Biochemist: The target is a DDE transposase family protein from Cyanophyceae: MSDQSAQNDIRDRGDRSVEQWFICKRDTGICEIIKADNKESIANSVETWGGFASQGEAIAKRIGLIRAGKCQPL

The starting binder is a nanobody, numbered sequentially along its chain: QVQLQESGGGLVQPGGSLRLSCAASGDTSRIFDVGWYRQAPGHQRELVAVKIKDRGAEYTESVKGRFTISRDNARKMVYLQMNSLKPEDTAVYYCNAGISKDAAGPGGKYDYWGQGTQVTVSS

Structural biologist: All structures and outcomes here are computed predictions, so real binding may differ.

Biochemist: What does the first candidate, D54F in the binder's CDR2, do?

Structural biologist: D54 has no contacts to describe, because the starting design cannot be placed reliably on the target. With phenylalanine, predicted affinity is higher, and this becomes the best design so far. F54 rests against the target's last residue, L74, which probably suits a hydrophobic ring better than a charged carboxylate.

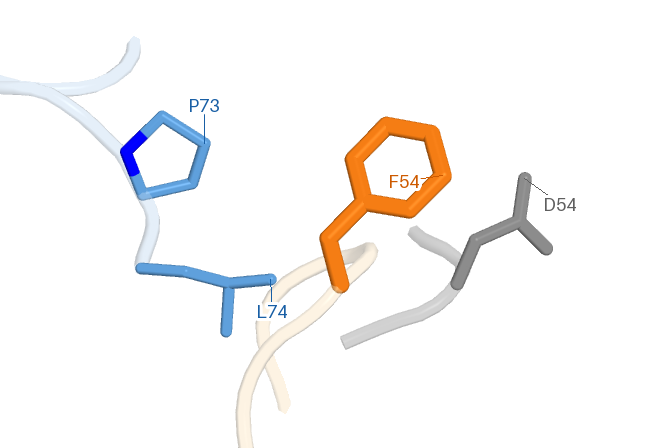
D54F near target P73 and L74, with the old side chain gray, the new one orange and target residues blue. These views use one predicted model apiece and draw its polar contacts as dashes; the text goes by what most predictions agree on, which may be fewer bonds.

Biochemist: What about adding R55Y in CDR2 and A103G in CDR3?

Structural biologist: R55 hydrogen-bonds to the backbone of target P73 and lies against L74, although it is near the like-charged R62. Binder A103 grazes target G64, R67 and A68. The pair lowers predicted affinity and is dropped. No dependable binding arrangement emerges. Losing arginine's hydrogen bond could be responsible, but the two effects cannot be separated.

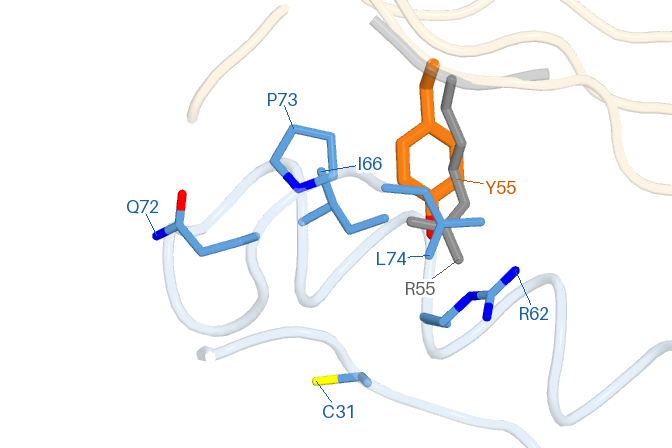
R55Y, with target residues including R62, P73 and L74.

Biochemist: How does N96G in CDR3 fare?

Structural biologist: N96 makes only slight contact with target R67, yet predicted affinity is far lower with glycine, so asparagine stays. The binder's placement becomes uncertain. That small contact hardly explains the loss, though asparagine may also support the loop's shape.

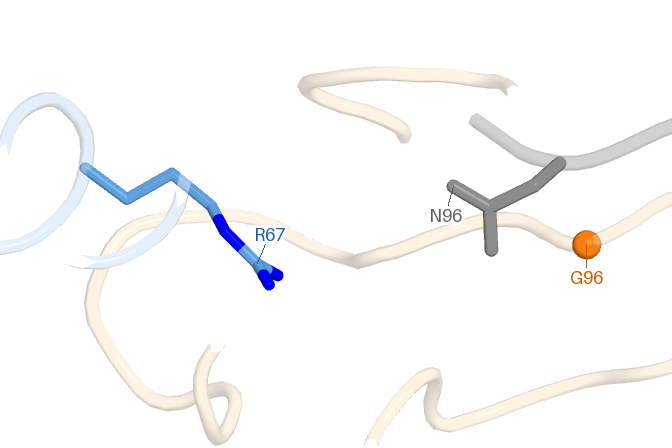
N96G, shown with target R67.

Biochemist: And K53M, back in CDR2?

Structural biologist: K53 just brushes target P73. Methionine gives lower predicted affinity, and lysine is retained. This candidate has no reliable position on the target, and the contacts do not reveal why.

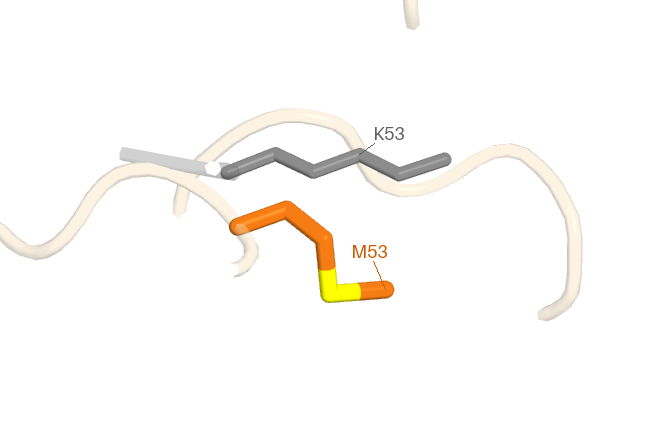
K53M laid onto the earlier design's pose, with no target residue close enough to draw.

Biochemist: What happens when F54N is combined with K101R in CDR3?

Structural biologist: F54 leans on target L74, while binder K101 shares a backbone-to-backbone hydrogen bond with target R67. Predicted affinity comes out lower, so neither substitution is kept. The complex is no longer well defined. Polar asparagine plausibly gives up the hydrophobic contact, but the arginine could contribute too.

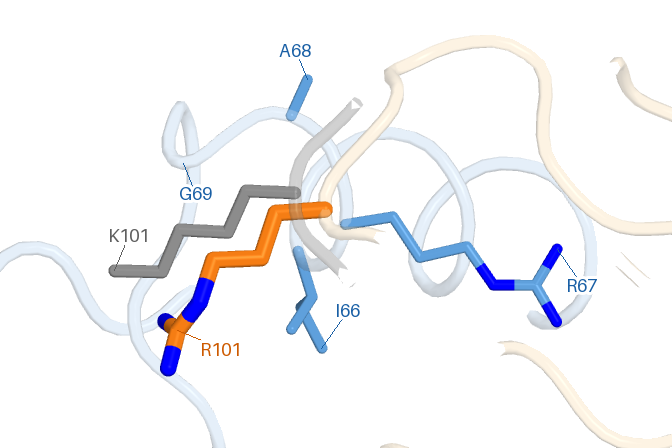
K101R beside target I66, R67, A68 and G69.

Biochemist: What does S100Y do in that loop?

Structural biologist: The small S100 scarcely reaches target R67. Tyrosine makes predicted affinity higher and joins F54 in the best design so far. Y100 lies against I66 and R67 on the target's helix, and binder framework residue L47 gains contact with target G56. The larger side chain probably covers surface that serine cannot.

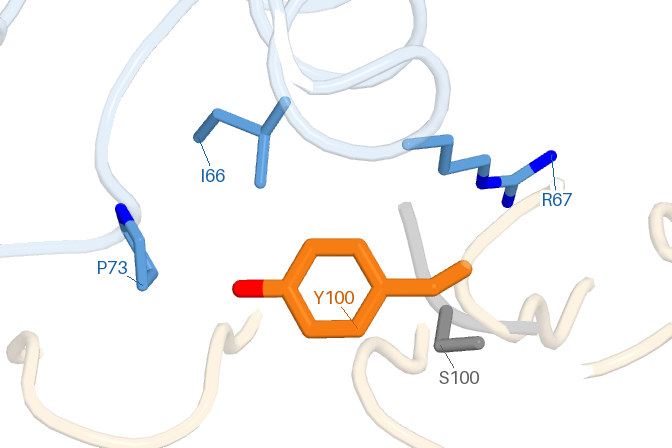
S100Y with target I66, R67 and P73, the old binder laid onto the new pose.

Biochemist: How about F32L in CDR1 together with A57P in CDR2?

Structural biologist: F32 sits against target I66 and P73, whereas binder A57 has no consistent target contact. Predicted affinity is much higher, and both substitutions enter the best design so far. L32 now meets target R67, and P57 still has no steady partner. Binder I52 loses its packing with target I63, as does binder Y100 with target I66. Leucine may fit better beside R67, or proline may stiffen CDR2, but neither can be credited alone.

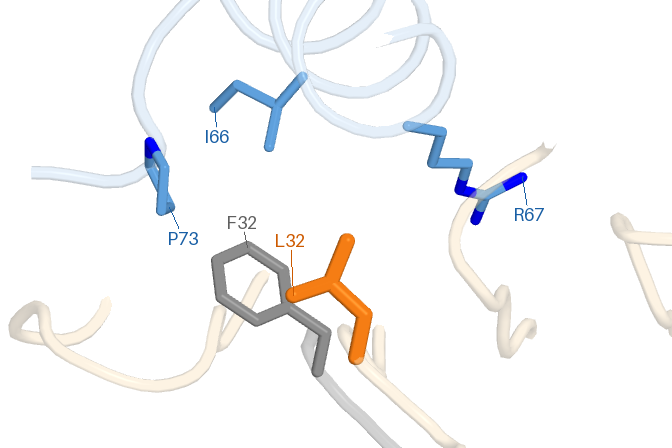
F32L among target I66, R67 and P73.

Biochemist: What comes of E58T in CDR2?

Structural biologist: E58 forms a salt bridge with target R62 and presses against I59. With threonine, predicted affinity is far lower, so glutamate remains. No trustworthy placement is found. Threonine is short and neutral, so it presumably loses both the charge pairing and the reach to the helix.

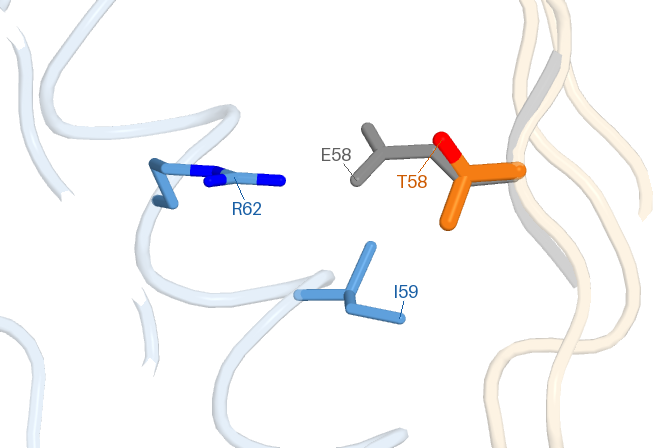
E58T laid onto the earlier design's pose, with target I59 and R62.

Biochemist: And G98I in CDR3?

Structural biologist: G98 is only just in contact with target R67. This candidate has much lower predicted affinity and is set aside. Its binding geometry is unresolved, but a branched side chain might crowd R67 or disturb a backbone shape that glycine allows.

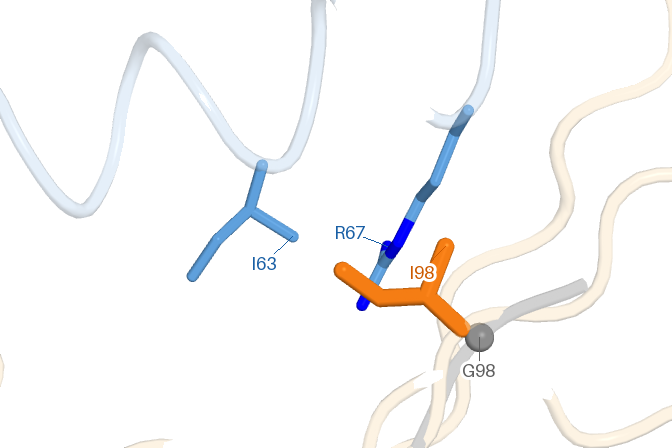
G98I laid onto the earlier design's pose, with target I63 and R67.

Biochemist: What about G98H at the same position?

Structural biologist: It replaces the same glycine at the edge of target R67, and predicted affinity is again far lower. The binder has no clear placement. Since polar and hydrophobic replacements both cost so much, size or backbone freedom is the likely constraint. G98 stays.

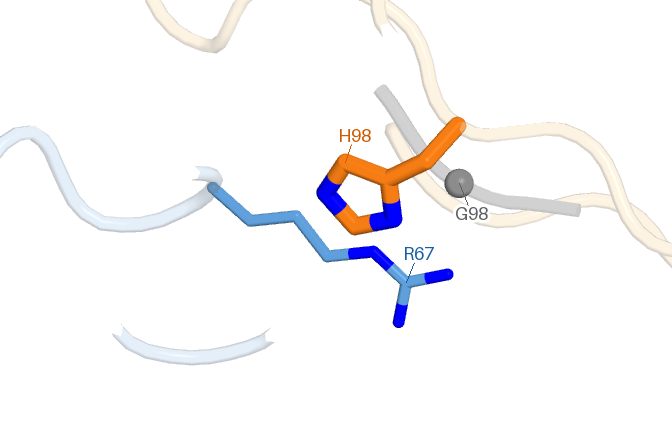
G98H, shown with target R67.

Biochemist: How does the neighboring substitution I99L compare?

Structural biologist: I99 touches target R67 lightly. Predicted affinity is essentially unchanged, so isoleucine is kept. Leucine makes the same marginal contact, and binder Y100 regains target I66 without evident benefit. These similar side chains seem interchangeable here.

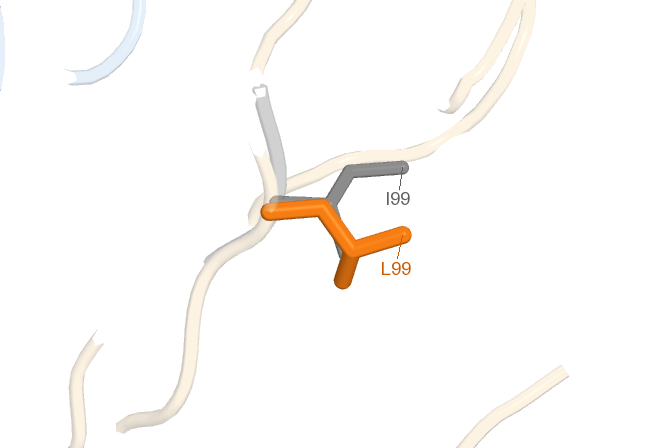
I99L, with no target residue near enough to draw.

Biochemist: Further along CDR3, what does Y110E do?

Structural biologist: Y110 also skims target R67. Glutamate leaves predicted affinity about the same and is not adopted. E110 remains at the fringe of that arginine and forms no salt bridge, which may be why the opposite charge brings no gain.

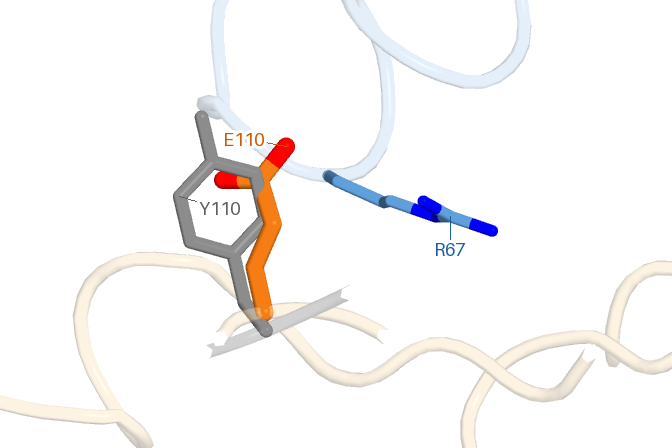
Y110E, shown with target R67.

Biochemist: Suppose L32Y and I99E are made together?

Structural biologist: L32 rests on target R67, which binder I99 only grazes. Lower predicted affinity rules this pair out. Y32 contacts target P73 instead, while E99 stays marginal. Binder L47, I52 and Y100 gain packing with target A60, I63 and I66, respectively. However, target P73 loses its contact with binder F54 and its hydrogen bond from R55, and Y100 stops packing against target R67. The bulky tyrosine may shift the interface, though glutamate's part is not isolated.

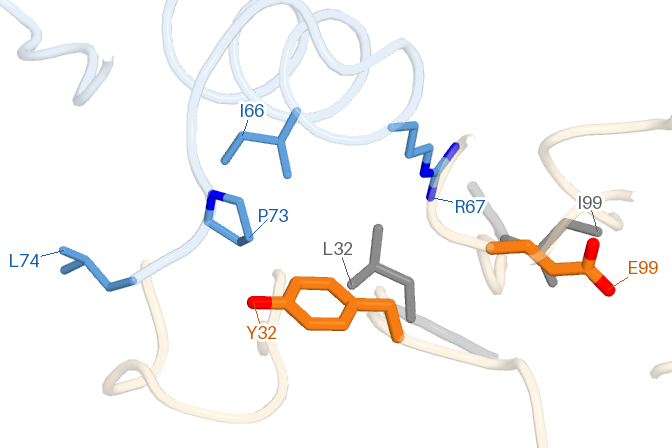
L32Y and I99E, with target I66, R67, P73 and L74.

Biochemist: What is the effect of F54L?

Structural biologist: In the best design so far, F54 lies against target P73. Predicted affinity holds about level, and phenylalanine stays. L54 settles on target L74, and binder R55 loses its hydrogen bond to the target's P73 backbone. Position 54 appears to need hydrophobic character more than a ring.

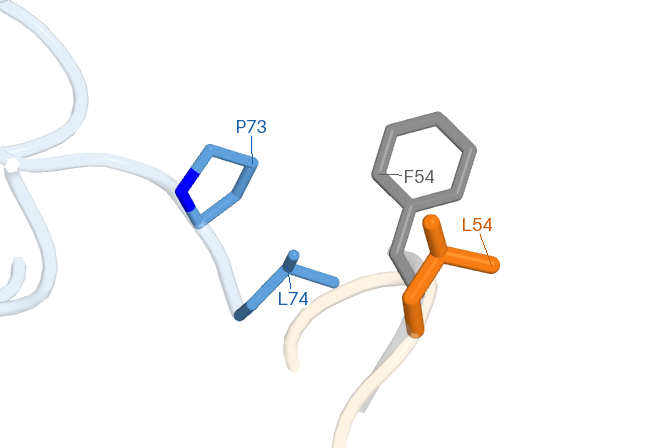
F54L beside target P73 and L74.

Biochemist: And Y110K?

Structural biologist: Y110 has only its glancing contact with target R67. For lysine, predicted affinity is lower, so it is not carried forward. K110 touches R67 just as lightly, and binder Y100 adds a contact with target G69. Because glutamate is tolerated here, repulsion between positive charges is a likelier cause than loss of the ring.

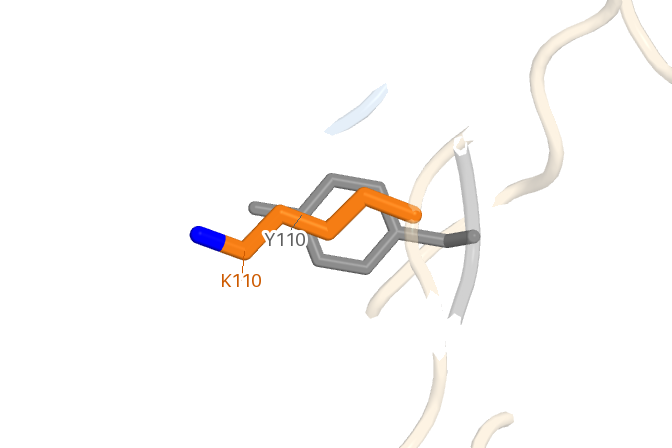
Y110K, the old binder laid onto the new pose, with no target residue close enough to draw.

Biochemist: How does D33L in CDR1 turn out?

Structural biologist: D33 makes a salt bridge with target R67. Replacing it leaves predicted affinity far lower, and aspartate is retained. The binder no longer docks in a defined way, probably because leucine cannot balance the charge of an arginine surrounded by binder residues.

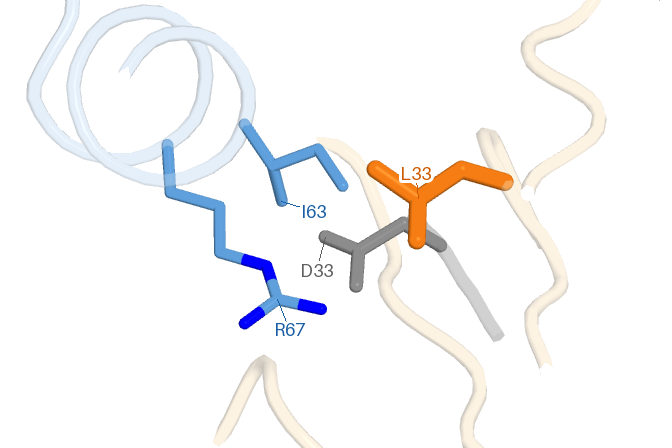
D33L with target I63 and R67.

Biochemist: What about Y110F?

Structural biologist: This removes the hydroxyl from the tyrosine that brushes target R67. There is no appreciable change in predicted affinity, so Y110 stays. Phenylalanine keeps the same faint contact, suggesting that the hydroxyl contributes little.

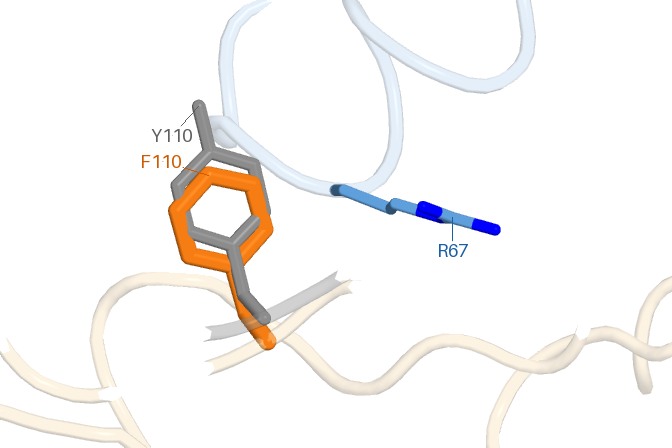
Y110F, shown with target R67.

Biochemist: What happens with K101W?

Structural biologist: K101 hydrogen-bonds through its backbone to that of target R67. Predicted affinity is much lower with tryptophan, and lysine is kept. W101 preserves the bond and spreads over target R67, A68 and G69, while binder Y100 trades packing with target R67 for I66. Meanwhile, binder F54 and R55 lose their packing and hydrogen bond, respectively, with target P73. The large ring may gain local contacts by pulling the binder away from more useful ones.

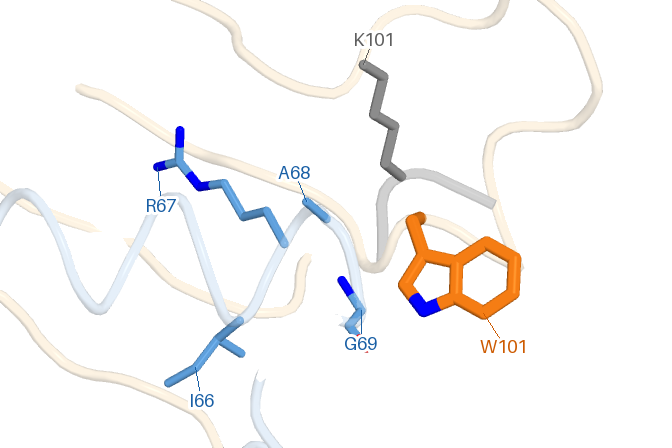
K101W beside target I66, R67, A68 and G69.

Biochemist: Which design is best overall?

Structural biologist: The one carrying F32L, D54F, A57P and S100Y. Its predicted affinity is far higher than the starting design's, and its interface is modelled with confidence.

Its sequence is: QVQLQESGGGLVQPGGSLRLSCAASGDTSRILDVGWYRQAPGHQRELVAVKIKFRGPEYTESVKGRFTISRDNARKMVYLQMNSLKPEDTAVYYCNAGIYKDAAGPGGKYDYWGQGTQVTVSS

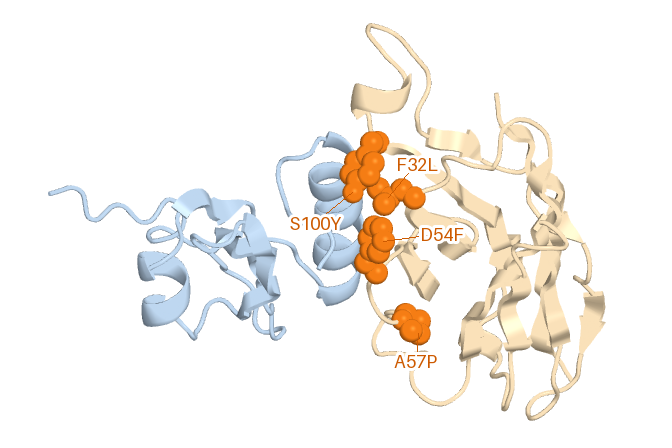
The whole final complex, with the target pale blue, the binder pale orange and side chains that differ from the start as orange spheres.

Biochemist: So what does this target want from a binder?

Structural biologist: The predictions favor surrounding target R67. Binder D33 and D111 supply salt bridges, N96 a hydrogen bond, K101 a backbone hydrogen bond, and L32 and Y100 packing. Earlier along that helix, they favor glutamate at binder position 58 for target R62, with the binder's hydrophobic L47 and V50 against target I59 and I63. At the target's tail, P73 and L74, they favor a hydrophobic residue at binder position 54 and an arginine at 55 that bonds to the target backbone. The benefit of binder L32 and P57 is seen only as a pair.

In the binder, the predictions argue against removing the acids at 33 and 58, replacing G98 with something bulky, or putting glycine at 96, methionine at 53, tryptophan at 101 or lysine at 110. Leucine at 99 and glutamate or phenylalanine at 110 are tolerated. Extra contacts are not expected to help if they cost the existing hold on target R67 and P73.